# Designing a nanobody against Pseudomonas filamentous hemagglutinin

The target sequence comes from Pseudomonas filamentous hemagglutinin: MVGGLVGNLASGRVDTSHAKGSVSGGQSSRVGGLVGMNAGQISTSSAFATVKGGYYASLGGLVGMNTSSVLLSSASGKVNFSPAYGQLYGGLIGVNFGQQYLNSVSGAALDVPMIGRNLRF

The starting binder is a 124-residue nanobody: EVQLLESGGGEVQPGGSLRLSCAASGFTFSDNLMSWYRQAPGKQREWVSTIFPDGDTFYAESVKGRFTISRDNAKNTLYLQMSSLRAEDTAVYYCAKLRDGYYGSDSLDRQLYWGQGTLVTVKP

The site on the target is mostly loops, with some strand. It offers hydrophobic side chains, including M37, M65, L88, V95, F97, L119 and F121, alongside the positively charged R30 and R117. Numbering runs sequentially along each chain and follows no antibody scheme. All structures and binding effects here are model predictions, so experiments might show something different.

Each mutant is built from the working design, the best so far, and compared with it. At first this is the starting nanobody, which has no reliably predicted position on the target.

Mutant 1. Once Y is changed to N at position 102, in the binder's CDR3 loop, the nanobody is predicted to grip the target more loosely than the working design does. An aromatic ring gives way to a small polar amide, but neither design docks clearly enough to reveal a lost contact.

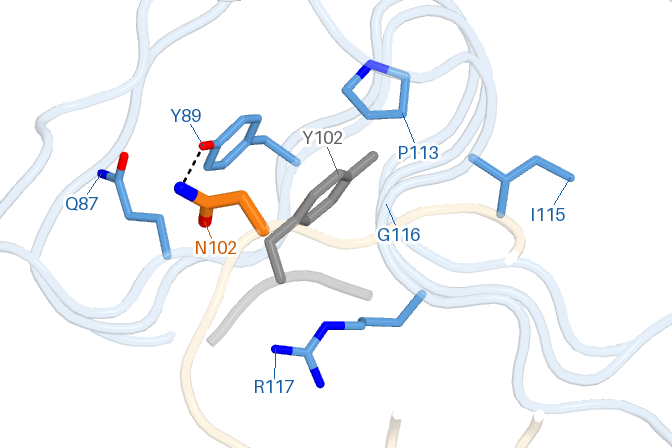
Y to N at position 102, with the old side chain gray, the new one orange, and target residues including Q87, Y89 and R117 blue. Throughout, dashed lines are the polar contacts of just the one model drawn; a bond that most other predictions lack is treated as absent in the text.

Mutant 2. With the working design as the baseline, G to L at position 101 plus Q to F at position 111 lowers predicted affinity. Both add hydrophobic bulk to CDR3. With the binding mode uncertain and the mutations paired, neither can be singled out.

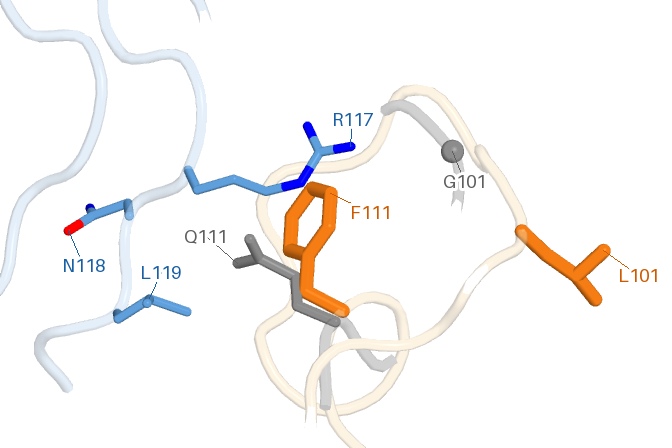
G to L at position 101 and Q to F at position 111, with target R117, N118 and L119.

Mutant 3. P to Q at position 53 with L to E at position 98 is predicted to be probably looser than the working design. CDR2 loses a rigid proline and CDR3 trades a hydrophobic side chain for a charge, but there are no dependable contacts to explain the result.

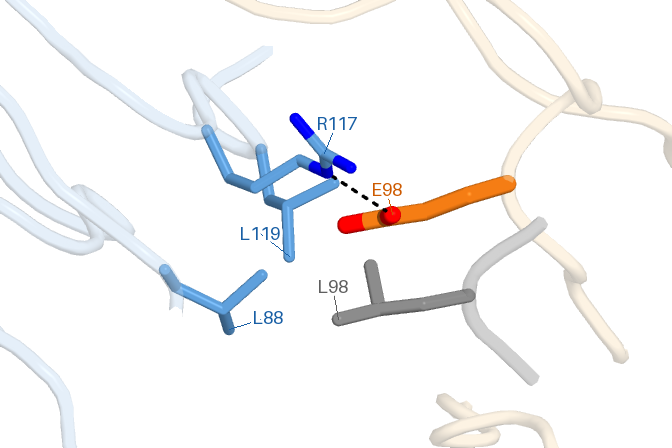
L to E at position 98, with target L88, R117 and L119.

Mutant 4. Once S to Y at position 35 and G to V at position 101 are made, the binder is expected to hold the target more loosely. These enlarge residues in CDR1 and CDR3, respectively. The binder's placement remains unresolved, and so does the cause.

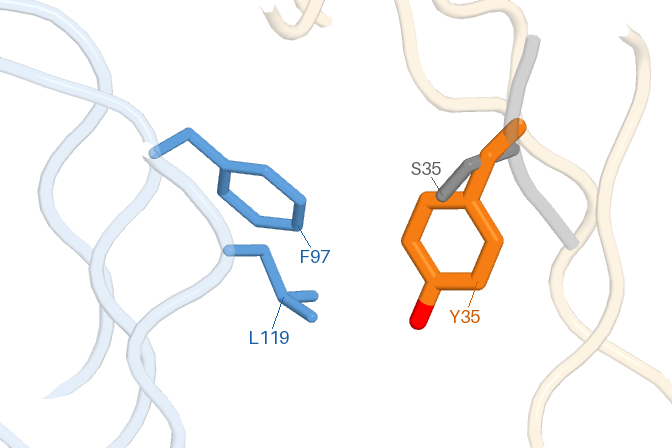
S to Y at position 35, with target F97 and L119.

Mutant 5. Relative to the working design, D to N at position 31 with Q to F at position 111 reduces computed affinity. CDR1 loses a negative charge while CDR3 gains a ring, still without a clear docking. F111 has now appeared in two poorer mutants, though never alone.

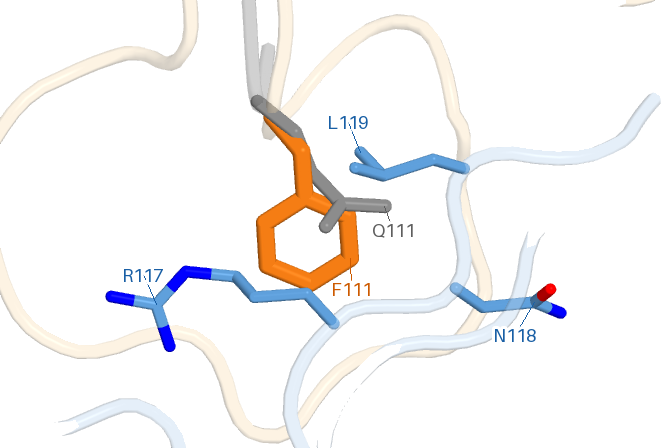
Q to F at position 111, with target R117, N118 and L119.

Mutant 6. For D to E at position 54 with Y to R at position 102, the prediction is probably looser binding. The first lengthens an acidic side chain in CDR2, and the second puts a positive charge in CDR3. No trustworthy interface shows which matters, and the starting sequence remains the working design.

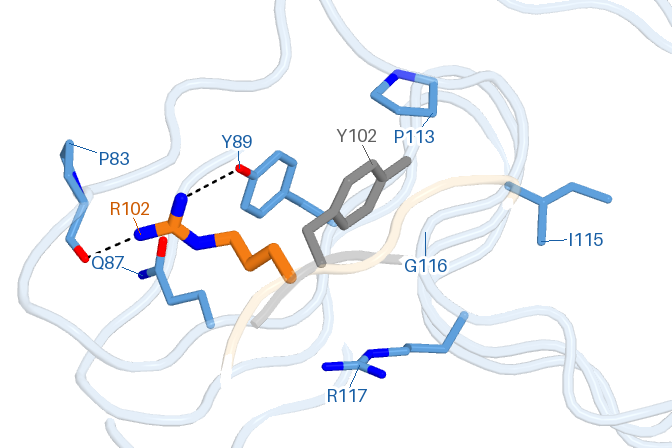
Y to R at position 102, with target residues including Q87, Y89 and R117.

Mutant 7. Once L is changed to W at position 33, the binder is predicted to grip more tightly than the working design does. A defined binding mode appears, with W33 in CDR1 resting against target F97 and L119. The broad indole ring plausibly covers this hydrophobic surface more fully than leucine can, giving the nanobody an anchor. This mutant becomes the working design.

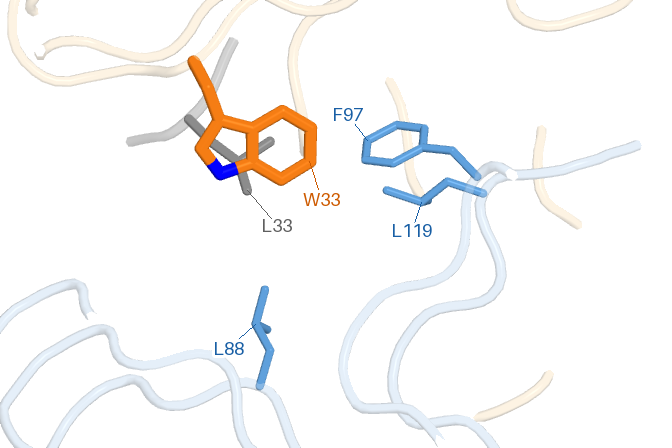
L to W at position 33, with target L88, F97 and L119.

Mutant 8. Against that baseline, F to V at position 29 with G to P at position 101 raises predicted affinity. Position 29, in CDR1, makes no lasting target contact before or after, and P101 loses glycine's faint touch on target R117. The gains lie elsewhere: binder W33 now also meets target L88 and V95, and binder F52 meets target F97. The effect may be indirect, perhaps through proline stiffening CDR3, but the mutations cannot be separated. Both are carried forward.

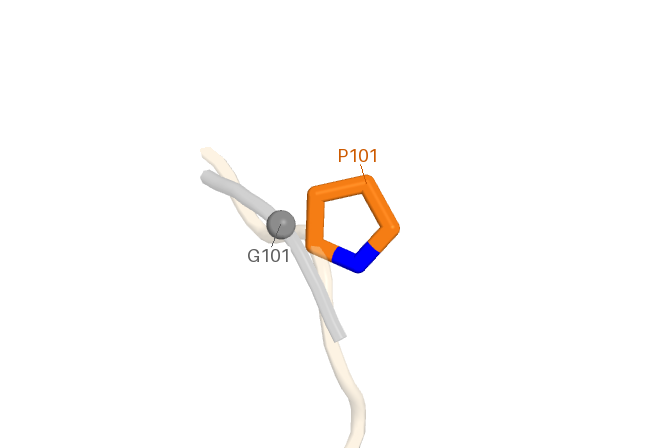
G to P at position 101, with no target residue near enough to draw.

Mutant 9. F to L at position 58 with D to I at position 100 is, as modelled, probably indistinguishable from the working design. In CDR2, L58 keeps the ring's contacts with target M37 and T67 but loses R30. I100 only brushes target R117, where D100 forms a salt bridge, and binder K64 loses its hydrogen bond to the backbone of target A39. The contacts do not explain why these losses cost so little. Neither mutation is kept.

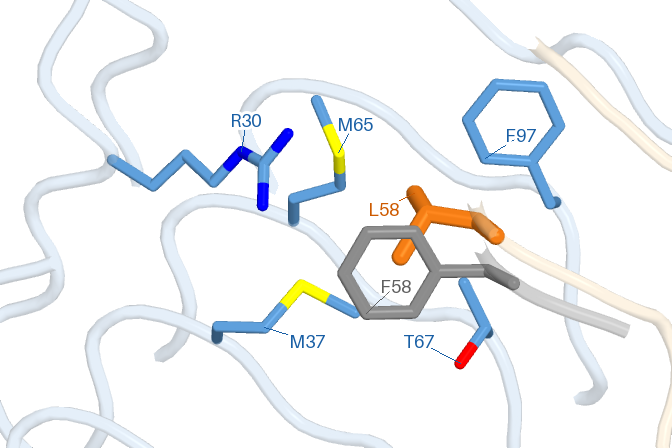
F to L at position 58, with target residues including R30, M37 and T67.

Mutant 10. Once Y is changed to F at position 102, the binder is expected to grip about as tightly as the working design does. Without its hydroxyl, the ring lies against target Y56 and G86 instead of L88 and R117. One set of contacts seems to substitute for the other, suggesting that the hydroxyl is dispensable. The working design keeps Y102.

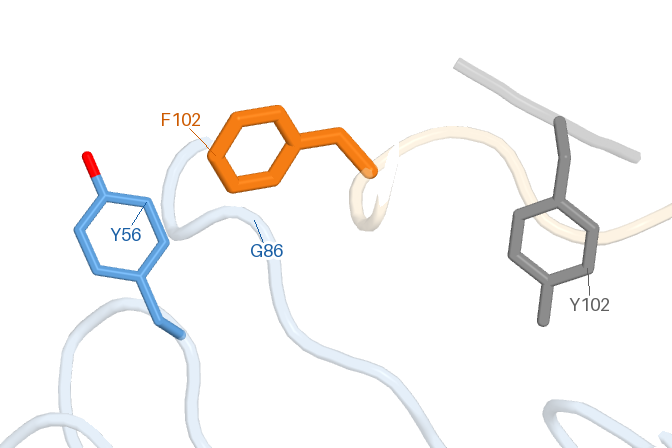
Y to F at position 102, with the old binder overlaid on the new pose and target Y56 and G86 drawn.

Mutant 11. Compared with the working design, W to F at position 33 plus F to M at position 58 sharply lowers predicted affinity. Beforehand, W33 covers target L88, V95, F97 and L119, while F58 meets target R30, M37 and T67. Afterward, the binder can no longer be placed reliably. Shrinking the anchor is a likely cause, given mutant 7, although M58 may contribute. Both mutations are dropped.

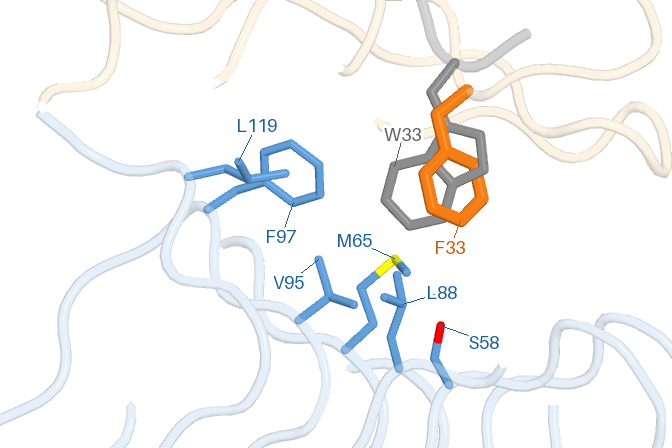
W to F at position 33, with target residues including L88, V95, F97 and L119.

Mutant 12. W to I at position 33 with R to K at position 99 is computed to be probably looser than the working design. Of tryptophan's contacts, I33 retains only a graze of target L88. In CDR3, K99 scarcely reaches target R117, to which the R99 backbone makes a hydrogen bond. Binder F58 gains target M65, but binder F52 and K64 lose target F97 and A39, respectively. This again fits a need for a large ring at position 33, without isolating it. Neither mutation is retained.

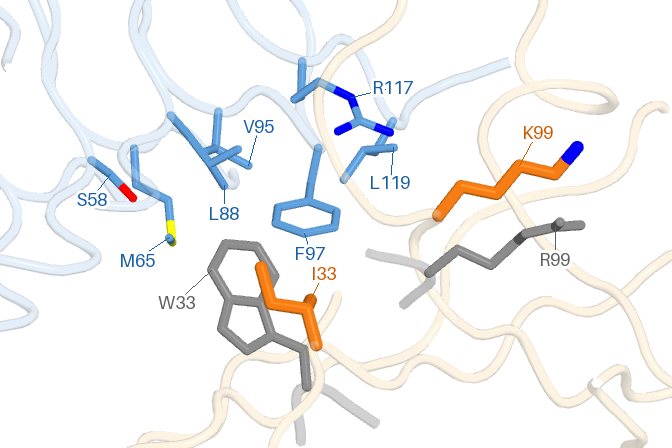
W to I at position 33 and R to K at position 99, with target residues including L88, F97 and R117.

Mutant 13. Once Y is changed to D at position 102, the predicted grip is looser than the working design's. Tyrosine leans on target L88 and R117, whereas aspartate finds no stable partner, despite having a charge opposite to arginine's. With phenylalanine tolerated and asparagine also unfavorable, ring packing appears to be what counts here. Y102 stays.

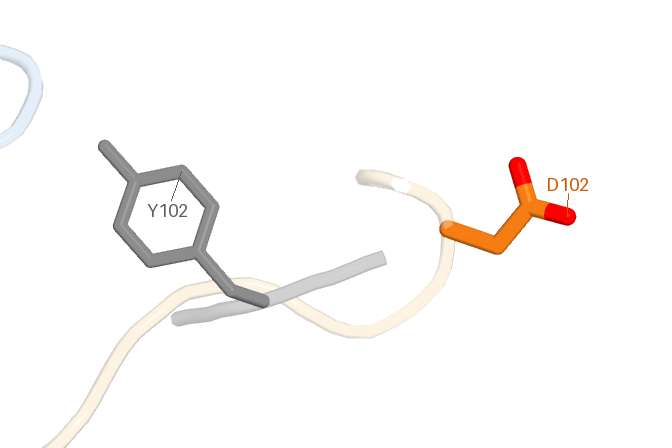
Y to D at position 102, with the old binder overlaid on the new pose and no target residue near enough to draw.

Mutant 14. With the working design as the baseline, Q to F at position 111 plus L to E at position 112 raises predicted affinity. Q111 touches target L119 and hydrogen bonds to target R117 and the N118 backbone. F111 gives up those bonds and packs against target L88, R117 and L119. Its CDR3 neighbor exchanges leucine's marginal contact with target L119 for glutamate packing against F121. The binder also shifts: its L98 reaches target F97, and its R99 meets target L88 and hydrogen bonds to the G86 backbone. Meanwhile, binder R45 and L108 leave target F121, and L108 also leaves L119. Better packing overall may outweigh the losses. F111 has a different partner and background than in mutants 2 and 5, so it cannot take sole credit. Both mutations are carried forward.

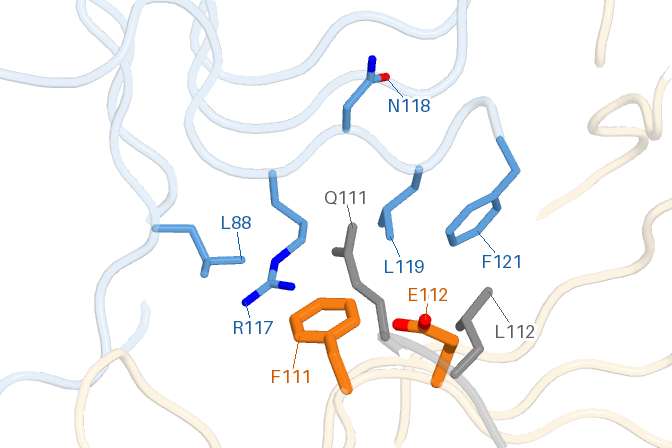
Q to F at position 111 and L to E at position 112, with target L88, R117, N118, L119 and F121.

Mutant 15. L to G at position 98 is predicted to be probably far looser than the working design. Removing the side chain ends its contact with target F97, and binder E112 loses target F121. Target R30 gains packing from binder F52 and a salt bridge from binder D54, but these do not compensate. Glycine likely leaves a hydrophobic gap and may also make CDR3 floppier. L98 stays.

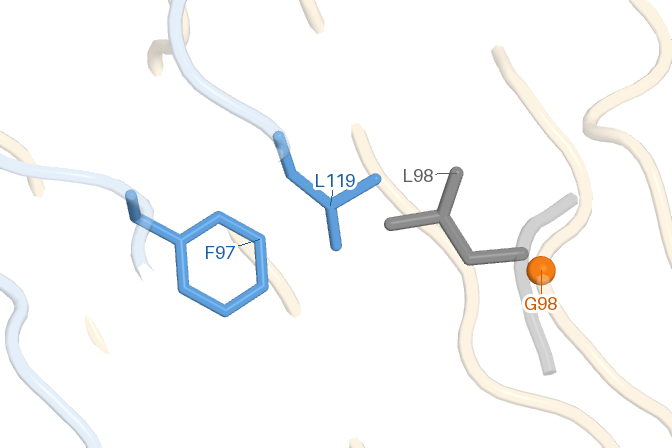
L to G at position 98, with target F97 and L119.

The best design overall is mutant 14, which carries V29, W33, P101, F111 and E112 and is predicted to bind far better than the start: EVQLLESGGGEVQPGGSLRLSCAASGFTVSDNWMSWYRQAPGKQREWVSTIFPDGDTFYAESVKGRFTISRDNAKNTLYLQMSSLRAEDTAVYYCAKLRDPYYGSDSLDRFEYWGQGTLVTVKP

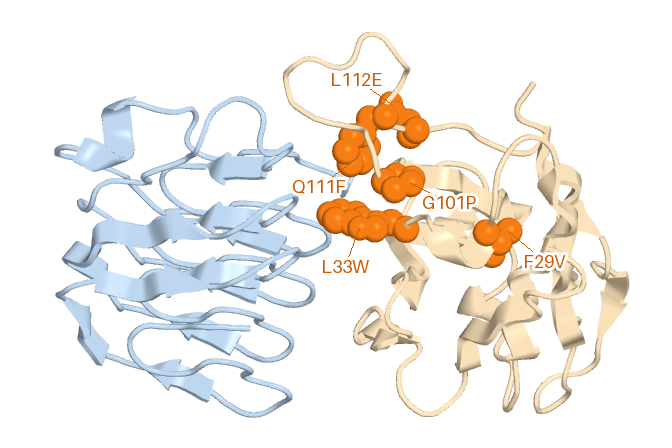
The final complex, with the target pale blue, the binder pale orange and side chains that differ from the start as orange spheres.

The predictions favor a binder that covers the target's hydrophobic surface around F97. Tryptophan at position 33 is central, spanning target M65, L88, V95, F97 and L119. Leucine at position 98 supplies hydrophobic bulk against target F97, joined by binder W47, T50 and F52. The F111 and E112 pair extends coverage from target L88 to F121, where framework Y37 and W114 also pack. V29 and P101 are favored together, apparently indirectly.

Polar contacts accompany this core: binder D56 forms a salt bridge with target R30, and binder Y37, K64 and R99 hydrogen bond to the backbones of target L119, A39 and G86, respectively. In the backgrounds tried, position 102 accepts tyrosine or phenylalanine, and L58 with I100 is tolerated. The predictions argue against smaller residues at position 33, glycine at 98 and small polar residues at 102, and against counting on a new salt bridge to make up for lost hydrophobic packing.